Fitting a nanobody to a surface of mixed chemistry

How can one binder cover exposed hydrophobic side chains while accommodating the charges around them? That is the problem on our target, the toxin component of a toxin-antitoxin system from an unclassified Sulfuricurvum. A helix offers greasy residues beside an aspartate, while nearby strands and loops are rich in lysine. Every structure and outcome here comes from computation, not from an experiment.

The target sequence: MQKMIIDGNFRITSSALIDAAMIDYDSKEIKRIVLSLVPKDFYKSMPSHKNEMFWQDVYHKTIQEDGITLYIKLQIVKDAIIISFKEK

The starting nanobody: QVKLEESGGGLVQAGGSLRLSCAASERISGRYAMAWFRQAPGAEREFVAVIIWKSGKTYYADSVKGRFTISRDNAKVTVYLQMNNLKREDTAVYFCAVHIRNSDDPDDDGDVYWGQGTQVTVSS

A model of the two together, with the target as the first chain:
């Protein structure tokens, strides 16, 4: 997962961009935070509603300096796609 | 199905102003936000601004802060984008979007509906 993001092979959905903007996170911050995810942040895997062959990983990340916990959903096929980025 | 229609695009000189409008075809149930995105030729679609419908809170991309203002008509489902001090870099097709959240389920990603777009061209 981190290798794909470091290599620049990822996208952010429009819904994730809108939800992140509501908490003052732009695409640069989204990428930075996703690159900072560690195994203890992992919450669960779930199938995509659109294509059950694709699995999505959900992370809960607490940002101590802002006092918020984020719900982050990633889909990894060939590229990493940020499906969701919002306050939990 | 919600349908969105943008208007107000056109050709304008650098430093000039335009006001875009976007009207929804029907009332929208639930919690929603309306947003503007833009796409220049050969580029990916880029977030511009969003307004949270109930609260009226607004958020902007850094590239447009201080120059663009998103607003709404409280009586109808219509959103506006006032664009001031336009630059050549603002040339793009501008798309209206509505992001609807129909449930409290955190696993629900919501839905985004798009307009057809309106062209804004900024010339020197």

Numbering runs sequentially along each chain, without an antibody scheme. Mutations are always in the binder, and each mutant is compared with the parent, the best design so far.

We begin with Y59E in CDR2 and H99K in CDR3. Y59 rests on target A21 and M22, hydrogen-bonding to the M22 backbone, while H99 touches target S15 and I18 and hydrogen-bonds to D19. Predicted affinity is about unchanged, so the parent stays. K99 forms a salt bridge with target D19, but E59 loses M22 and approaches the like charge of D24. A gain and a loss may cancel.

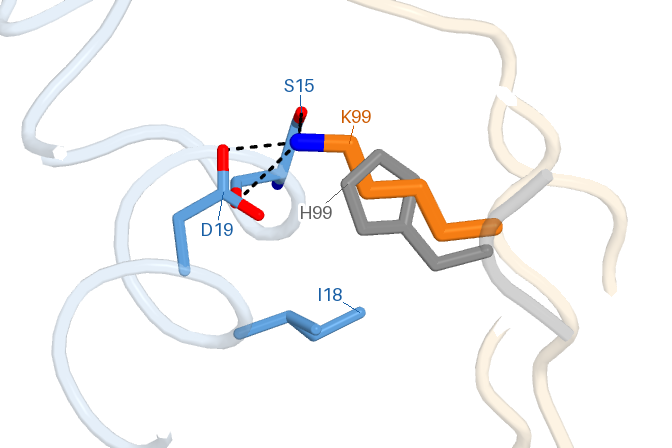
H99K beside target S15, I18 and D19, with the old side chain gray, the new one orange and target residues blue. Here and below, any dashes link polar atoms that lie close in one sampled model; only those that persist from model to model count as bonds in the text.

D109S changes a CDR3 aspartate that pairs with target K73. This mutant is predicted to bind worse. Serine hydrogen-bonds to target S84, which is probably a poor trade for a negative charge among lysines.

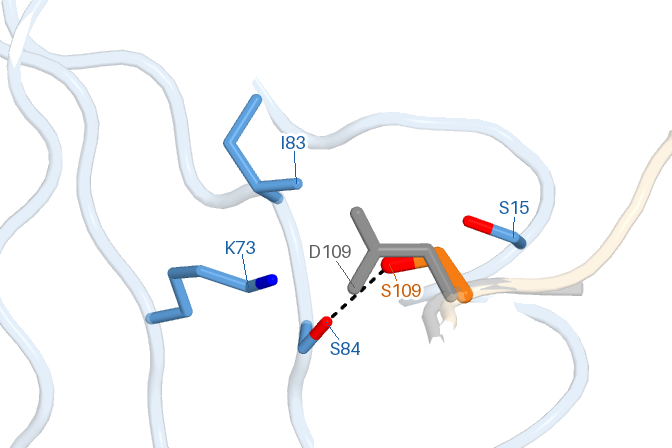
D109S with target S15, K73, I83 and S84.

P106I and D109Y alter that aspartate along with a CDR3 proline, which leans on target Y71 and makes a backbone hydrogen bond to K86. The predicted effect is negative. I106 keeps those contacts and adds packing on target K86, while Y109 lies against I83. The missing salt bridge is again a plausible cause.

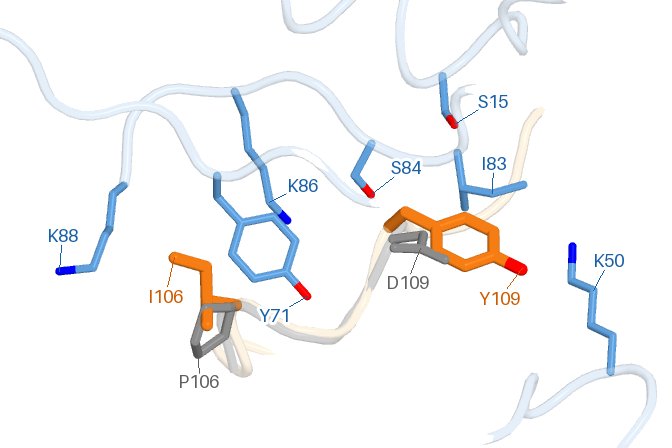
D109Y and P106I near target Y71, I83, S84 and K86.

Y59K and P106F replace the tyrosine on target A21 and M22 and the proline on Y71. Predicted affinity is higher, and this becomes the parent. K59 keeps the packing and pairs with target D24. F106 spreads across target Y71, K86 and K88, plausibly exploiting the greasy stems of the lysines. Binder D111 also gains a salt bridge with target K50. Either mutation could be responsible.

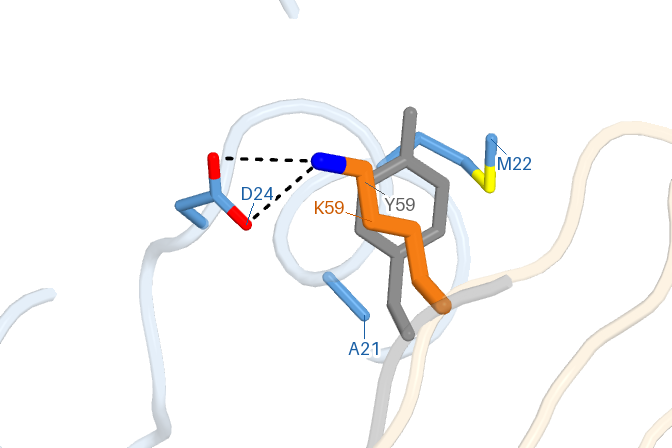
Y59K beside target A21, M22 and D24.

I52M changes a CDR2 contact with target M22, and K59Y reverts the lysine paired with D24. The predicted effect is neutral, and we keep the parent. M52 still touches target M22, and Y59 covers A21 and M22. The lost salt bridge therefore seems dispensable, unless methionine compensates.

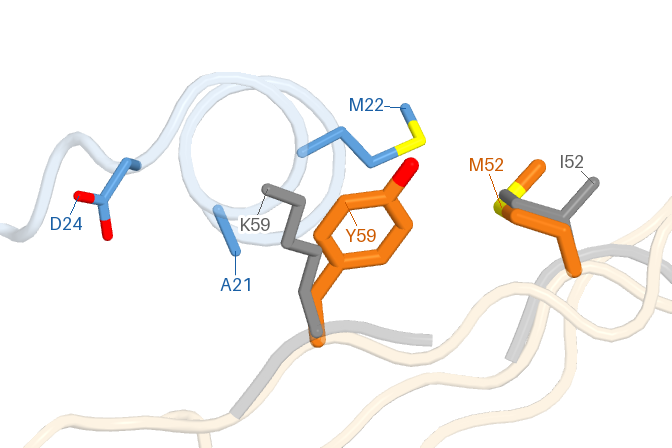
K59Y and I52M with target A21, M22 and D24.

Next come G56D, at a CDR2 position with no lasting target contact, and H99F, where histidine now touches target S15. The mutant is predicted to bind about as well and is set aside. D56 makes no stable contact either, while F99 covers target S14, S15 and I18. Binder D111 loses target K50, which may offset the broader packing.

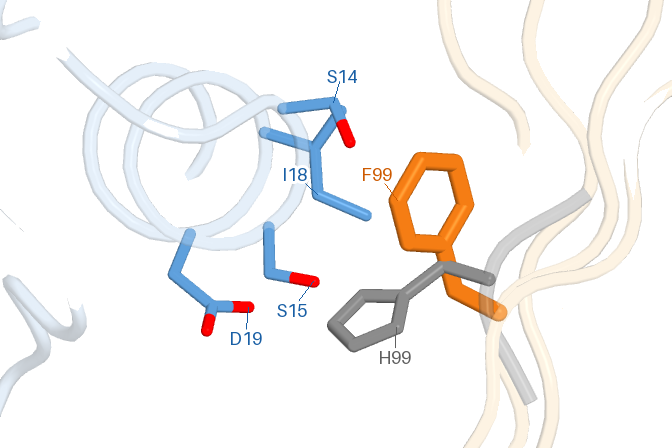
H99F with target S14, S15, I18 and D19.

F106L and G110R change the ring on target Y71, K86 and K88 and a CDR3 glycine that grazes K50. Together they are predicted to weaken binding. Leucine keeps the same partners, but arginine finds none, and binder D111 parts from target K50. A positive charge near that lysine, or the loss of glycine's flexibility, may be the trouble.

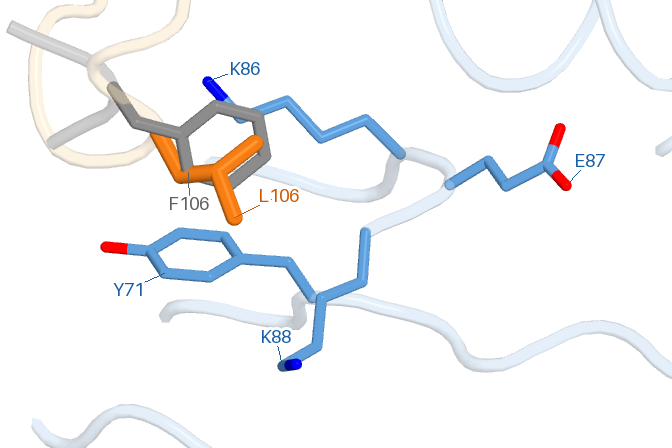
F106L with target Y71, K86, E87 and K88.

R31I replaces a CDR1 arginine with no persistent target contact, and K59Y again removes the partner of target D24. Predicted affinity is higher, giving us a new parent. Y59 packs on target A21 and M22. I31 has no steady contact, but its neighbor Y32 now hydrogen-bonds to target D19, and binder V50 meets I18. Since K59Y brought no gain alongside I52M, an indirect effect of R31I is plausible, though not isolated.

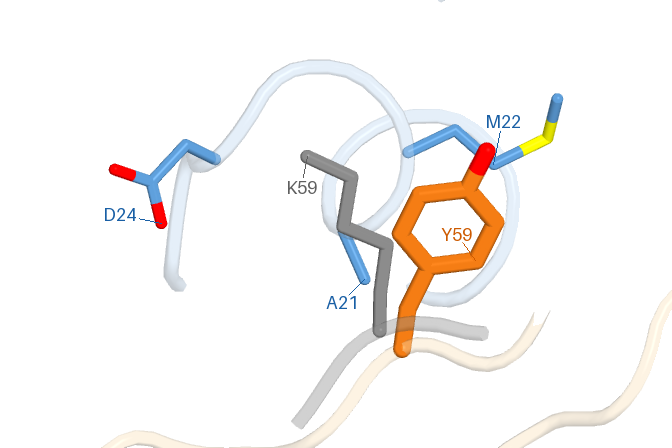
K59Y beside target A21, M22 and D24.

Y32T and D108H change that CDR1 tyrosine bonded to target D19 and a CDR3 aspartate resting on H49. The mutant is predicted to bind far worse. T32 only brushes target M22, and H108 trades H49 for a backbone hydrogen bond to K86. Threonine is probably too short to reach D19, although losing an acid may also matter.

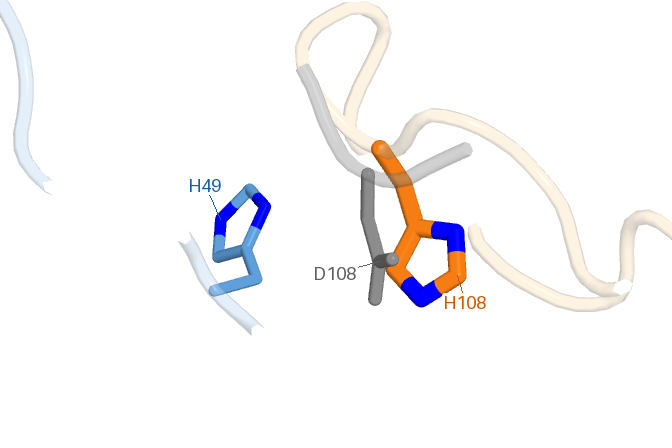
D108H beside target H49.

With F106I and D108L, we replace the ring on target Y71, K86 and K88 and the aspartate on H49. Predicted affinity holds about level, and the parent stands. Both new side chains keep their partners. This suggests that position 106 need not be aromatic and 108 need not be acidic, pointing back to Y32 in the previous mutant.

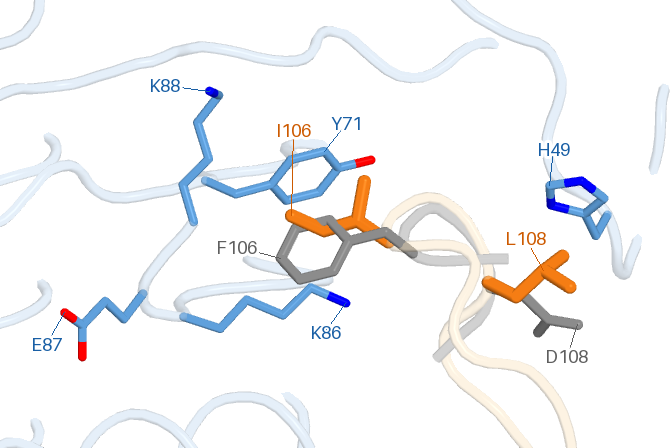
F106I and D108L with target H49, Y71, K86, E87 and K88.

In CDR2, V50I and Y59P alter a valine on target I18 and the tyrosine on A21 and M22. The predicted effect is negative. I50 shifts to target A21 and M22, proline scarcely reaches M22, and binder Y32 loses its bond to D19. Proline offers less surface and restricts the backbone, so the fit along the helix probably suffers.

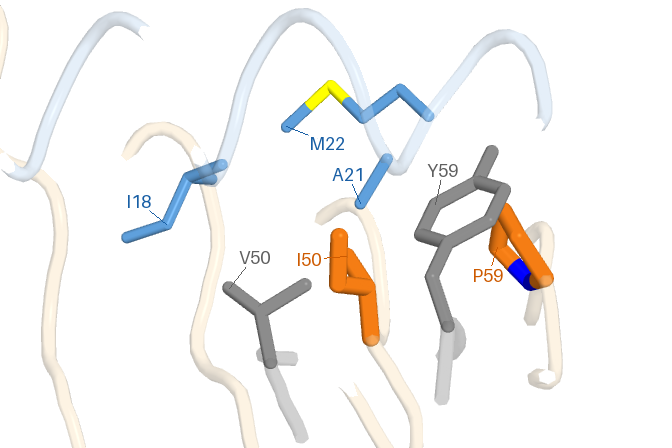
V50I and Y59P with target I18, A21 and M22.

D105S and F106E change a CDR3 aspartate that skims target H49 and the ring on Y71, K86 and K88. Predicted affinity is much lower. S105 has no stable contact. E106 keeps target Y71 and forms a salt bridge with K88, but stops packing against both lysines, and binder Y32 again loses D19. Charge pairing seems a poor substitute for nonpolar coverage here, though D105S may contribute.

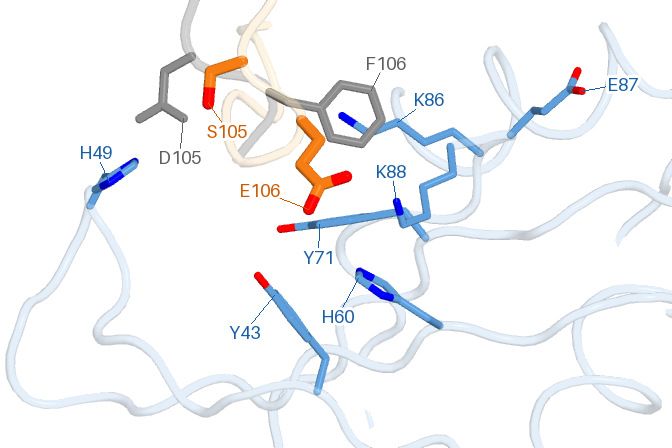
F106E and D105S near target H49, Y71, K86 and K88.

R101V and D111S both lie in CDR3. R101 hydrogen-bonds to target S15 and pairs with D19, despite the nearby positive K86, while D111 pairs with target K50. The pair is predicted to weaken binding greatly. V101 has no lasting contact, S111 hardly touches target K50, and binder Y32 lets go of D19. The lost charge pairs are the likely cause.

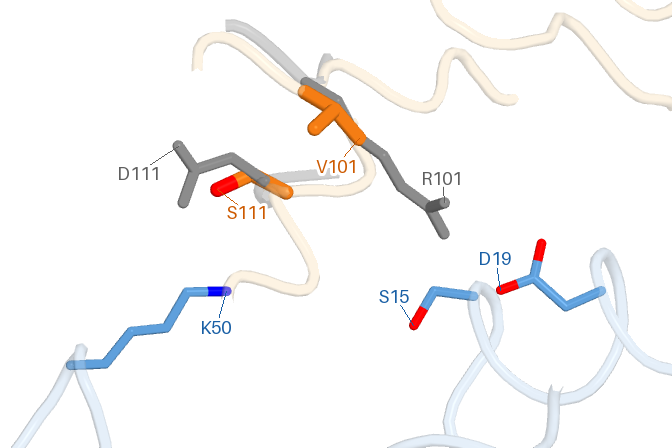
R101V and D111S with target S15, D19 and K50.

D107I and D109L replace two CDR3 acids. D107 pairs with target K44, packs on M46, and hydrogen-bonds to Y71 and, through backbone, to K73. D109 pairs with target K73 and K86 and hydrogen-bonds to S84, though it lies near the acidic D19. The predicted effect is strongly negative. No reliable binding arrangement emerges, so we cannot describe new contacts. Presumably, hydrocarbon side chains cannot sustain this polar network.

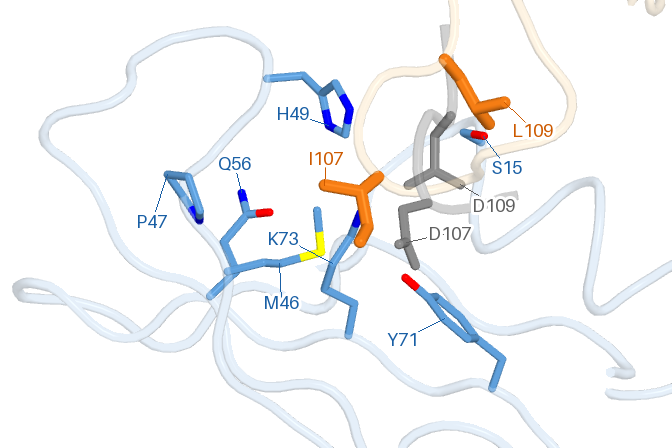
D107I and D109L, overlaid on the earlier design's pose, near target M46, H49, Y71 and K73.

R101I and D108F revisit the arginine on target S15 and D19 and the aspartate on H49. Predicted affinity is far lower. F108 still rests on target H49, but I101 finds no partner and binder Y32 loses D19. Because position 108 accepted leucine earlier, losing the arginine is the likelier explanation.

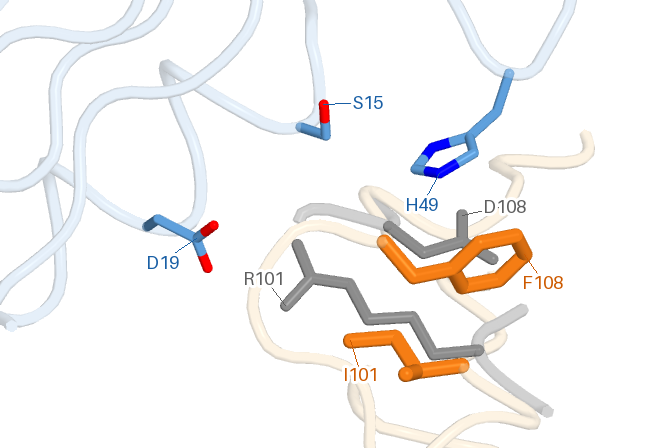
R101I and D108F with target S15, D19 and H49.

Now H99F comes alone, replacing a histidine that in this parent touches target S14, S15 and I18 and hydrogen-bonds to S14. It is predicted to strengthen binding and is carried forward. F99 covers the same residues, and binder Y32 gains contact with target I18, although binder D109 loses K73. A nonpolar ring probably suits the surface around I18. Its earlier neutral showing involved G56D and a different parent, either of which could explain the difference.

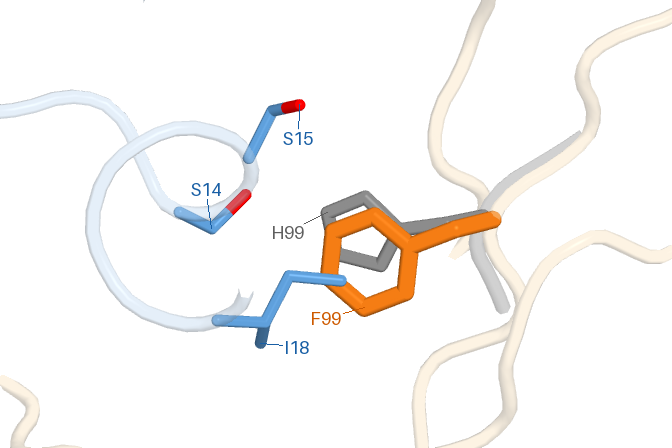
H99F with target S14, S15 and I18.

F106Y and D109Y change the ring on target Y71, K86 and K88 and the acid bonded to S84 and K86. This mutant is predicted to bind much worse. Y106 keeps its packing and adds hydrogen bonds to the target backbone at E87 and K88. Y109 moves onto target H49, while binder D108 and G110 lose H49 and K50, respectively. As before, removing D109 is the leading suspect, here perhaps with crowding in the loop.

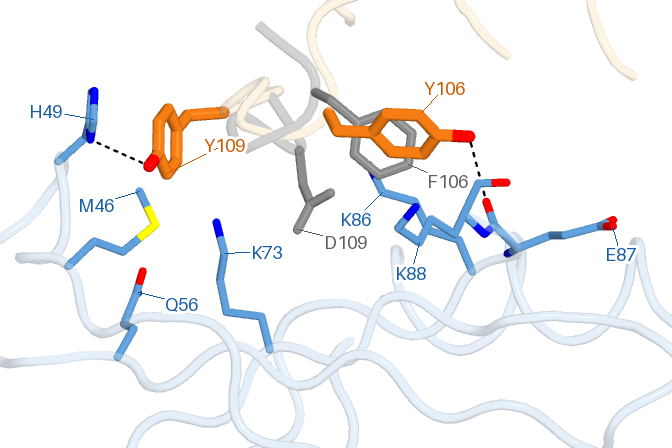
D109Y and F106Y near target H49, K73, K86, E87 and K88.

The best design overall carries R31I, H99F and P106F, with position 59 back to tyrosine. Its modelled interface is confident, and it is predicted to bind far better than the start.

Its sequence: QVKLEESGGGLVQAGGSLRLSCAASERISGIYAMAWFRQAPGAEREFVAVIIWKSGKTYYADSVKGRFTISRDNAKVTVYLQMNNLKREDTAVYFCAVFIRNSDDFDDDGDVYWGQGTQVTVSS

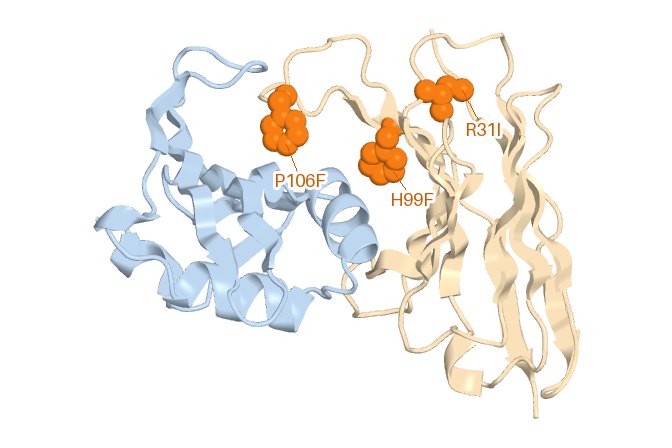
The final complex, target pale blue and binder pale orange, with side chains that differ from the start as orange spheres.

So what does this target want? On its helix, the predictions favor nonpolar coverage of I18, A21 and M22, supplied by binder F37, F47, V50, I52, Y59 and F99. Target D19 calls for long polar partners, the arginine at binder position 101 and the tyrosine at 32. Over target Y71 and the stems of K86 and K88, they favor a bulky hydrophobic residue at binder position 106.

Among the target's lysines, the predictions favor keeping binder aspartates at 107, 109 and 111, facing target K44, K86 and K50. The evidence is clearest for D109, since the others changed only in pairs. Position 108 appears more forgiving. They argue against stripping out those acids or R101 and, more tentatively, against threonine at 32, proline at 59, glutamate at 106 and arginine at 110. A new salt bridge alone is no promise of higher predicted affinity, so ask what packing it displaces.